The target is glucose-6-phosphate isomerase from a DPANN-group archaeon: MTDYKSTIRKFEKGYEKKGTRKLKDIKDRFIDGKEVENILKEEGNLEVYETFTKSFSPMKLTLTVVNPGKVGKEFYLTKGHVHKNRTPEFYILLEGMGSLVLQKAGKSKEVKLKKGKIALISEGWAHRLTNTGRKKLKVLTIYHENSKPDYNLKFKKRITKK

The starting binder is a nanobody: QVQLQESGGGLEQPGGSLRLSCATSGVSSNLLAVGWYRQAPGKQRELVATFYEVGPTSYADFVEGRFTISRDNAKNTVYLQMNGLRPEDTAVYYCHAQLLVLRRLSIENYWGQGTQVTVSS

A model of the two together, with the target as the first chain:
């Protein structure tokens, strides 16, 4: 099994753009909004995930690092989006355990990520990453610079600890 | 080793046609893009047409529907069909590929040696 730790560290230090999402920033993405507010009071505005982006024009690489954690029984997740111009995207699991929630035209499914395997997100599918493990989830995504994310949607399928 | 070998260039009259070929080798499932750029003397290298695995096929505005990029995956070859050639299409045409290199978490560019296209009466 290939170990990406040192390469990931170099990527995290050599990024061009960094994004950070804390619990308050994505409160509306969790089923239990009241539990989000309880966590905010008791533990603070916890970081849910970071993104690190480098350009290789016209392609982009984004490393997404999702912390382990839950809101109630719902695992930590990314904001989730669909590409307005319906471009596809590759997802590659580097470390940890996680799933993609995919949604199109009222249909939804879960794809469990397998280390070293490329998952293709076909055009038109909304997609959201979920950390189902106990360690940080690190996923590389590859997309064209003209991809235009639309975050104005809700996901039906939820990933929870049973 | 990744290698890109162009062929099919030459001398042609205005309004004529040429078909460029780019044979690729040493490329695996990590190919993200493959296509054509050109460079005329004293000018910068510019995109002509490219396939993207996760993106739309792209043509430069100056192509104006005259060129068509195609790919034969069985032969690992990318073609550029150039019709309606004009003197301003005179340039060295380069095959270009972008590959994902997971060990470096990077995208690397590979270029062929180029093939000369000359359009004159």
């Amino acid at each position: 099994m290939t170990d990406y730790k040192s390469t990931i560290r170099k990527f995290e230090k050599g990024y061009e753009k960094k994004g950070t999402r804390k619990l308050k920033d994505i409160k509306d993405r969790f089923i239990d909004g009241k539990e989000v507010e309880n966590i905010l009071k008791e533990e603070g505005n916890l970081e849910v995930y970071e993104t690190f982006t480098k350009s290789f024009s016209p392609m982009k690489l984004t490393l997404t690092v999702v912390n382990p954690g839950k809101v109630g029984k719902e695992f930590y997740l990314t904001k989730g989006h669909v590409h307005k111009n319906r471009t596809p995207e590759f997802y590659i699991l580097l470390e940890g355990m996680g799933s993609l929630v995919l949604q199109k035209a009222g249909k939804s499914k879960e794809v469990k990520l397998k280390k070293g395997k490329i998952a293709l997100i076909s055009e038109g599918w909304a997609h959201r990453l979920t950390n189902t493990g106990r360690k940080k989830l690190k996923v590389l995504t590859i997309y064209h610079e003209n991809s235009k994310p639309d975050y104005n949607l809700k996901f039906k399928k939820r990933i929870t600890k049973k | 080793q990744v290698q890109l070998q162009e062929s099919g260039g030459g001398l042609e009259q205005p309004g004529g046609s040429l078909r460029l070929s780019c044979a690729t080798s040493g490329v695996s499932s990590n190919l993200l893009a493959v296509g054509w750029y050109r460079q005329a003397p004293g000018k910068q290298r510019e995109l002509v047409a490219t396939f993207y695995e996760v993106g739309p096929t792209s043509y430069a505005d100056f192509v104006e529907g005259r060129f068509t990029i195609s790919r034969d995956n069985a032969k690992n070859t990318v073609y550029l069909q150039m019709n309606g050639l004009r003197p301003e299409d005179t340039a060295v045409y380069y095959c270009h590929a972008q590959l994902l290199v997971l060990r470096r978490l990077s995208i690397e560019n590979y270029w062929g040696q180029g093939t000369q296209v000359t359009v004159s009466s």

The site is a largely hydrophobic stretch of target strands, including Phe56, Met59, Leu61, Phe90 and Ile142, bordered by a helix carrying Thr7, Ile8 and Phe11. The binder's CDR3 touches both helix and strands, while CDR1 and CDR2 gather near target Phe90. Numbering is sequential along each chain and follows no antibody scheme.

All structures and outcomes here are predictions, and no binding has been measured. Each round modifies the incumbent, the best design so far.

## Round 1: three CDR3 positions

With Gln98→Arg, Arg103→His and Ser106→Phe, the binder underperforms the start badly in silico. The model cannot place it reliably. Originally, Gln98 hydrogen-bonds to the backbone of target Phe56 and Ser57, the Arg103 backbone bonds to target Thr7, and Ser106 rests against Phe56. The loss cannot be assigned to any one substitution.

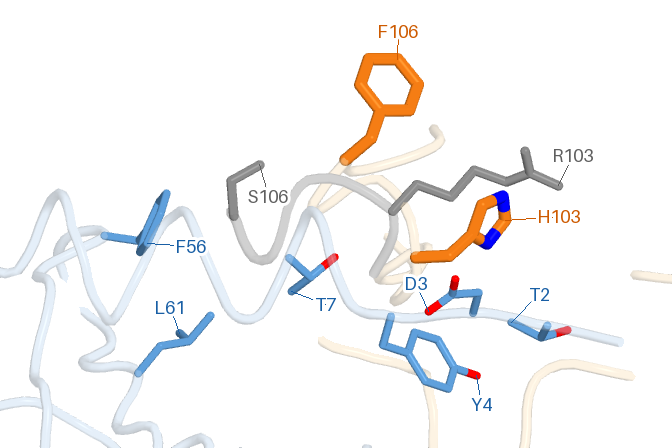
Arg103→His and Ser106→Phe near target Tyr4, Thr7 and Phe56, with old side chains gray, new ones orange and target residues blue. Dashes in these pictures mark polar contacts in a single prediction; the text goes by what most predictions agree on, which may be fewer bonds.

## Round 2: position 103

Arg103→Pro alone also underperforms by a wide margin, leaving the binding mode uncertain. Proline lacks an amide hydrogen and restricts the main chain, so it plausibly disturbs the loop shape behind the backbone bond to target Thr7.

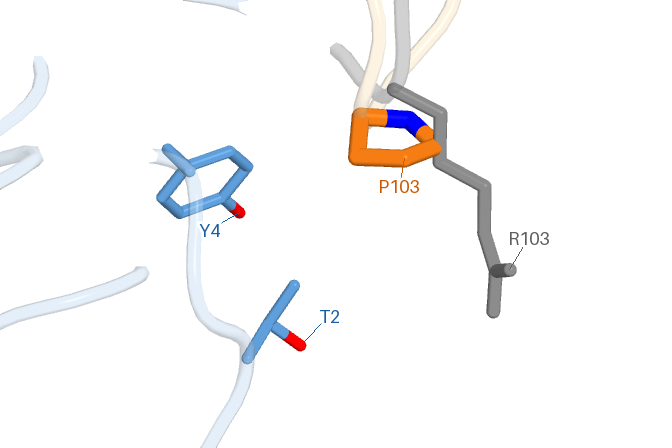
Arg103→Pro, laid onto the earlier pose, beside target Thr2 and Tyr4.

## Round 3: position 58

Ser58→Lys, in CDR2, performs on a par with the incumbent. Neither side chain keeps in touch with the target, which probably explains why the added charge is tolerated.

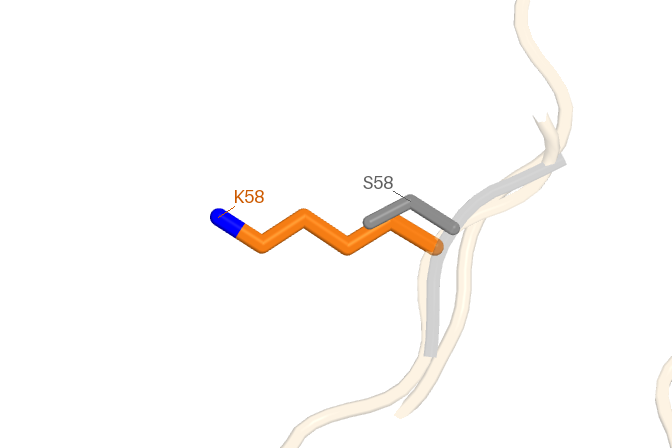
Ser58→Lys, with no target residue near enough to draw.

## Round 4: position 107

Ile107→Leu makes no appreciable difference in silico. Leucine keeps isoleucine's contacts with target Phe56, Met59 and Leu61 and adds Ile142. The binder shifts, moving its Tyr52 toward target Pro88 and Phe90. This oily patch seems to accept either isomer, and the start remains the incumbent.

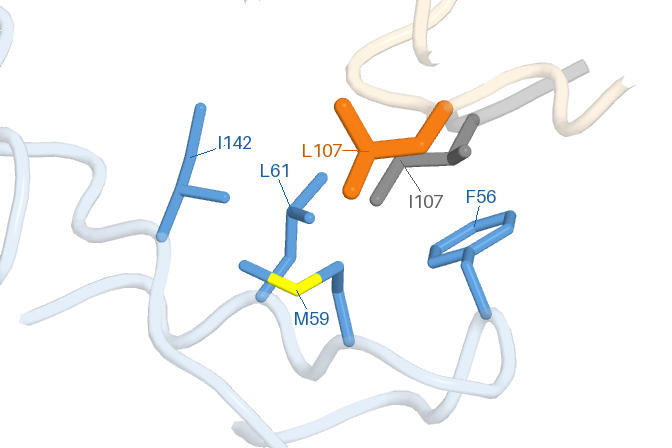
Ile107→Leu among target Phe56, Met59, Leu61 and Ile142.

## Round 5: CDR2 and position 103

Together, Tyr52→Phe, Glu53→Gly and Arg103→Gly roughly match the incumbent. Residue 52 trades target Pro58, Met59 and His144 for Pro88, and Gly53 only grazes Phe90, against which the glutamate lay. Gly103 preserves the backbone bond to target Thr7, suggesting that the arginine side chain is dispensable for it.

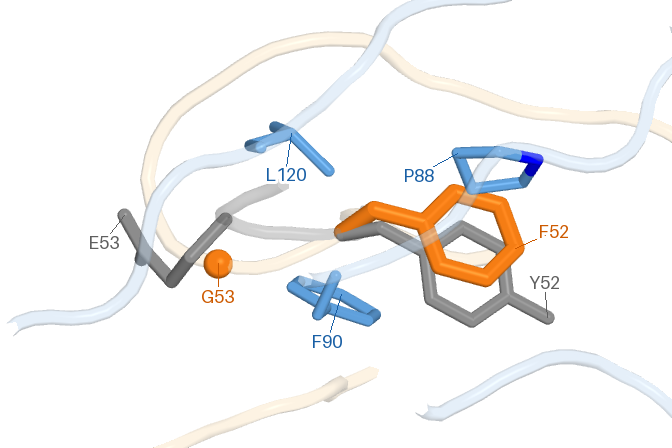
Tyr52→Phe and Glu53→Gly near target Pro88, Phe90 and Leu120, with the old binder laid onto the new pose.

## Round 6: positions 52, 102 and 105

The combination of Tyr52→His, Leu102→Phe and Leu105→Glu underperforms severely. No dependable placement emerges. In the incumbent, Leu102 meets target Tyr4 and Ile92, and Leu105 nestles among Thr7, Ile8, Phe11 and Leu94. A carboxylate should suit that pocket poorly, although the other substitutions may share the blame.

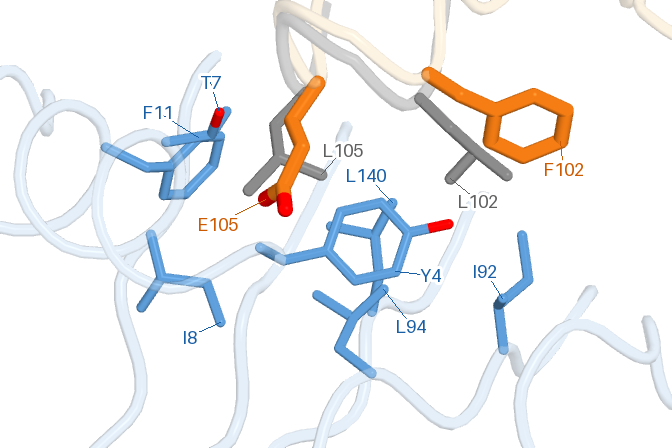
Leu105→Glu and Leu102→Phe, laid onto the earlier pose, near target Tyr4, Ile8, Phe11 and Ile92.

## Round 7: positions 53, 98 and 107

A variant carrying Glu53→Ile, Gln98→Phe and Ile107→Met outperforms the start in silico and becomes the incumbent. Phe98 replaces glutamine's hydrogen bonds with nonpolar contacts to target Met59 and Phe90. Met107 adds Ile142 to isoleucine's partners, while residue 53 leaves Phe90 and has no lasting contact.

The binder also repositions: its framework Tyr37 now meets target Pro58 and hydrogen-bonds to His144. Better coverage of the hydrophobic strands may explain the gain, but the credit belongs to the set.

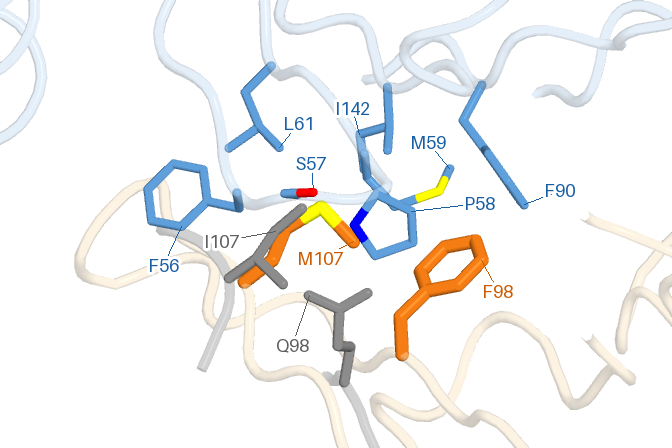
Ile107→Met and Gln98→Phe against target Phe56, Met59, Leu61, Phe90 and Ile142.

## Round 8: position 52

Tyr52→Arg falls far below the new incumbent. The tyrosine ring lies against target Pro88, Phe90 and Leu120, whereas arginine finds no stable partner. The binder moves, and its Tyr37 loses Pro58 and His144. A flexible, charged chain appears a poor replacement for a ring on this nonpolar surface.

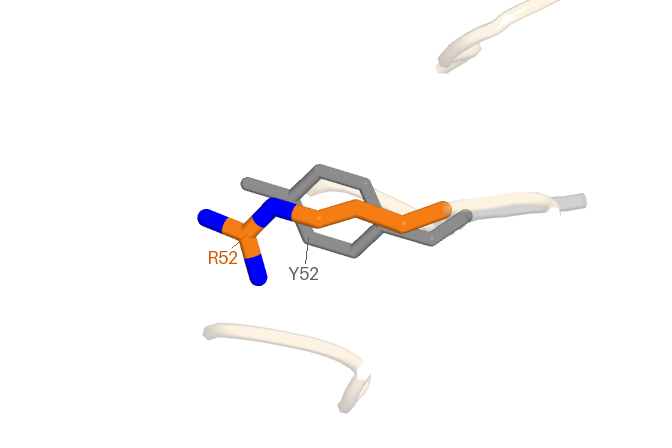
Tyr52→Arg, with the old binder laid onto the new pose and no target residue in drawing range.

## Round 9: position 98

Phe98→Val leaves predicted performance essentially unchanged. Valine still touches target Met59 but gives up Phe90, so the aromatic ring seems optional here. The incumbent keeps Phe98.

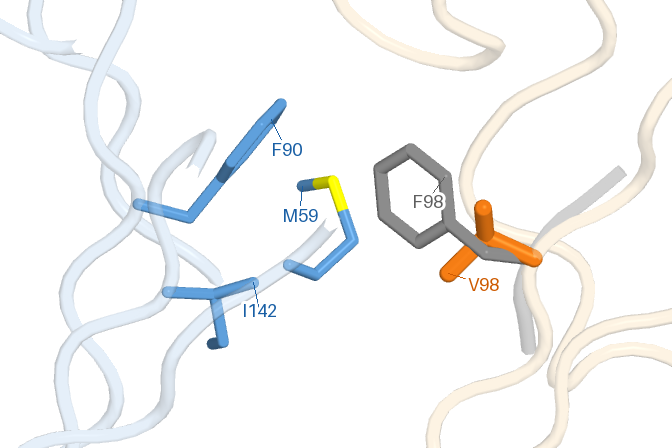
Phe98→Val near target Met59, Phe90 and Ile142.

## Round 10: positions 100, 102 and 109

Combining Leu100→Met, Leu102→Tyr and Asn109→Tyr makes the binder underperform heavily. Residue 100 keeps target Ile142 but loses Ile92, and residue 102 moves from Tyr4 to Ile92 and Ile118. Tyr109 lies against target Pro58 and Met59, forfeiting asparagine's hydrogen bonds to the backbone of Phe56 and Ser57. Binder Tyr37 also loses its bond to His144. These polar losses may matter, though no substitution is tested alone.

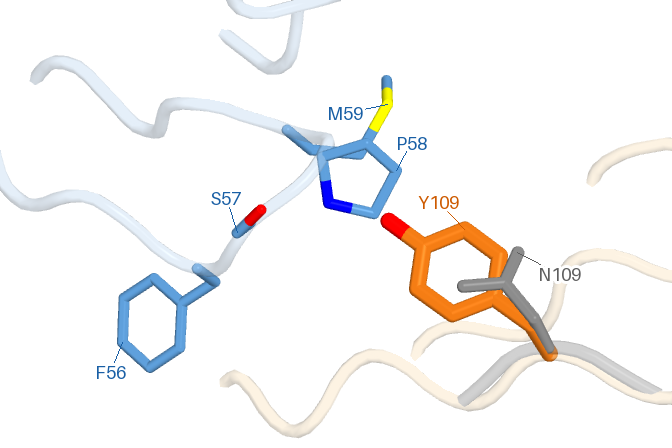
Asn109→Tyr beside target Phe56, Ser57, Pro58 and Met59, with the old binder laid onto the new pose.

## Round 11: position 105

On its own, Leu105→Glu underperforms in silico. Glutamate abandons target Ile8, Phe11 and Leu94, turning toward Thr2 and Tyr4 and hydrogen-bonding to Thr7. The binder's Arg103 loses its own bond to Thr7. The new polar contacts apparently fail to compensate for the vacated hydrophobic pocket.

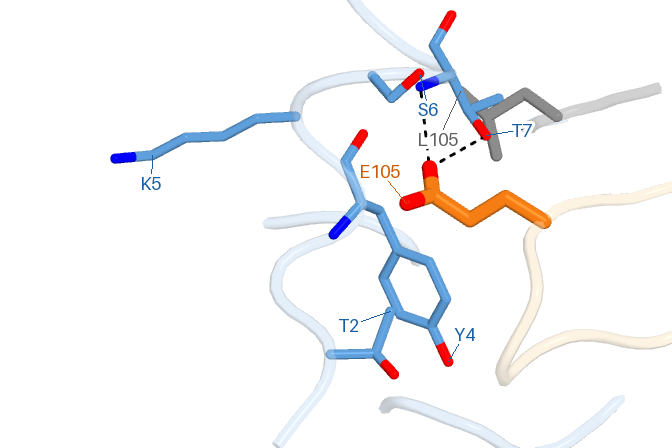
Leu105→Glu near target Thr2, Tyr4 and Thr7, with the old binder laid onto the new pose.

## Round 12: position 106

Ser106→Thr comes out level with the incumbent and is not retained. Both residues rest against target Phe56, where there seems to be room for an extra methyl group but little reward for it.

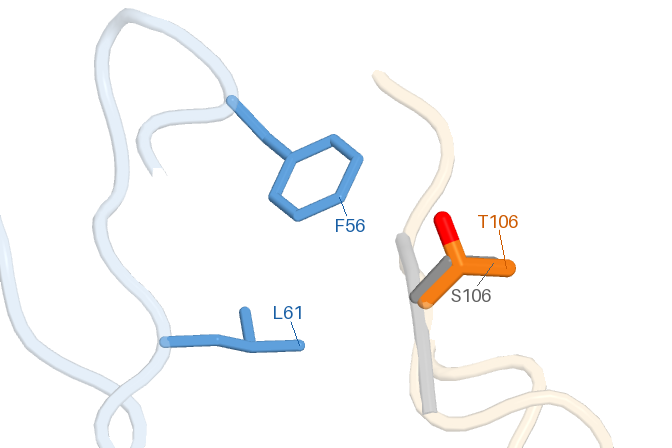
Ser106→Thr beside target Phe56 and Leu61.

## Round 13: positions 103, 105 and 106

The variant with Arg103→Gly, Leu105→Val and Ser106→Gly underperforms drastically. Its position on the target is too uncertain to read contacts from. Gly103 was tolerated in round 5, which casts suspicion on the shorter reach of Val105, or on a loop loosened by two glycines.

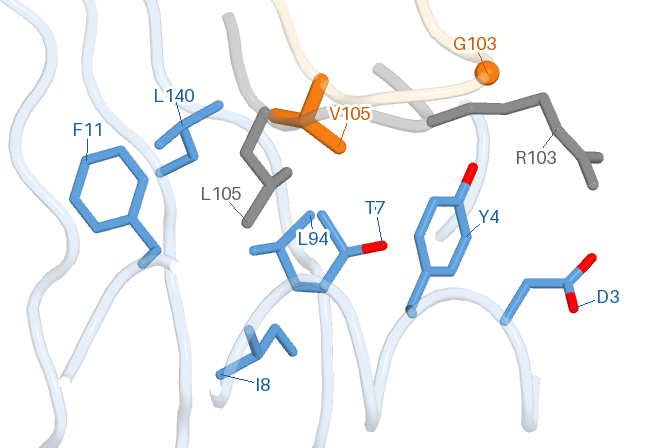
Leu105→Val and Arg103→Gly, laid onto the earlier pose, near target Thr7, Ile8, Phe11 and Leu94.

## Round 14: position 107

Met107→Val outperforms the incumbent in silico and is carried forward. Both side chains touch target Phe56, Met59, Leu61 and Ile142, so the contacts do not explain the gain. Compact valine may fill the space with less strain or less loss of flexibility.

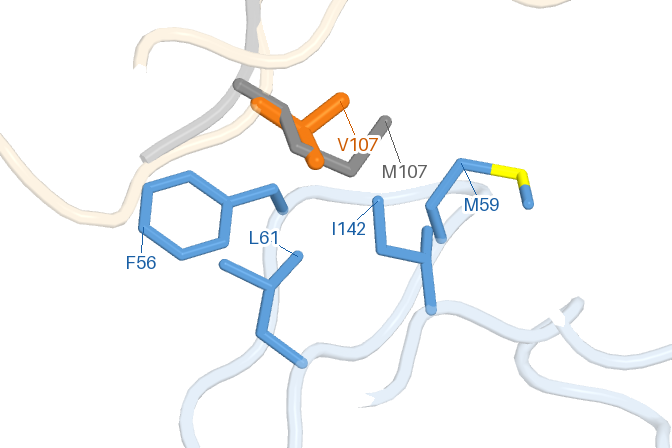
Met107→Val among target Phe56, Met59, Leu61 and Ile142.

## Round 15: position 105

With Leu105→His, the design underperforms sharply. Histidine retains target Phe11, touches Lys10 and hydrogen-bonds to Lys54, but loses Thr7, Ile8 and Leu94. The backbone bond to Thr7 passes from binder Arg103 to Leu102. As with glutamate, a polar group seems unable to take leucine's place in the pocket.

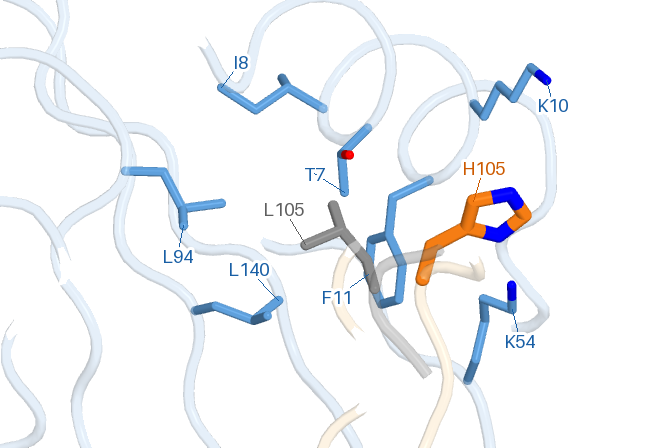
Leu105→His near target Ile8, Lys10, Phe11, Lys54 and Leu94.

## Round 16: position 33

Ala33→Val, in CDR1, underperforms the incumbent. Valine reaches target Phe90, which alanine does not steadily touch, but the neighboring binder Leu32 loses that same contact. The added bulk may simply displace a better-placed side chain.

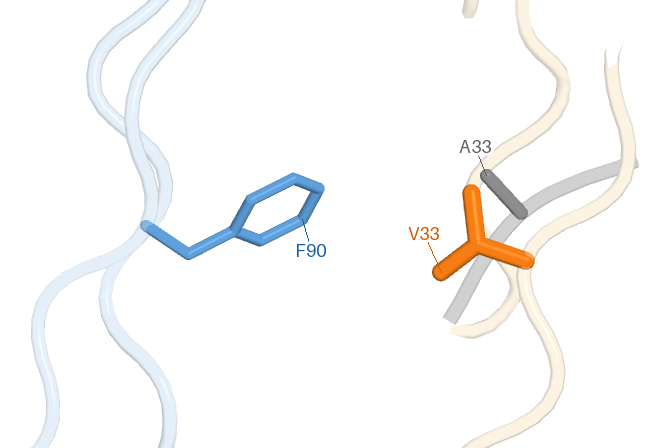
Ala33→Val beside target Phe90.

## The resulting design

The best design comes from round 14 and differs from the start by Glu53→Ile, Gln98→Phe and Ile107→Val. It far outperforms the start in silico, and its interface is predicted with confidence.

Its sequence is: QVQLQESGGGLEQPGGSLRLSCATSGVSSNLLAVGWYRQAPGKQRELVATFYIVGPTSYADFVEGRFTISRDNAKNTVYLQMNGLRPEDTAVYYCHAFLLVLRRLSVENYWGQGTQVTVSS

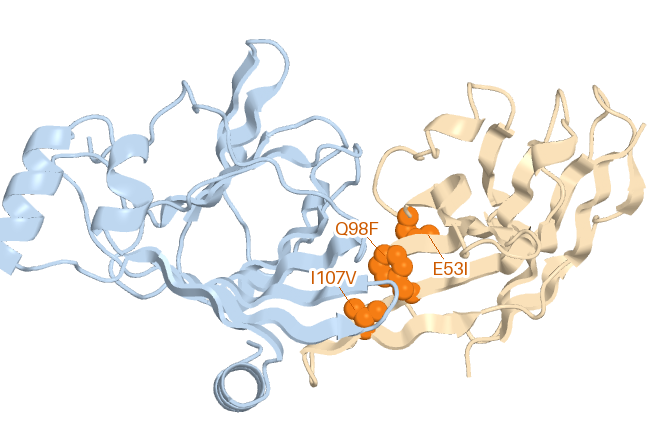
The final complex, with the target pale blue, the binder pale orange and side chains that differ from the start as orange spheres.

The predictions favor a binder whose CDR3 spans the target's helix and strands with well-fitted hydrophobic side chains. Leu105 fills the pocket at target Ile8, Phe11 and Leu94. Position 107 suits an aliphatic residue against Phe56, Met59, Leu61 and Ile142, with valine preferred to methionine. Phenylalanine or valine serves at 98, beside Met59, and serine or threonine at 106. Leu100 covers target Ile92 and Ile142, while Leu32 and an aromatic residue at 52 cover the region around Phe90.

Polar contacts accompany this core in the model: the binder's backbone at 103 bonds to target Thr7, Asn109 to the backbone of Phe56 and Ser57, and Tyr37 to His144, while binder Asp61 forms a salt bridge with Arg86. The predictions disfavor proline at 103, glutamate or histidine at 105, arginine at 52 and valine at 33.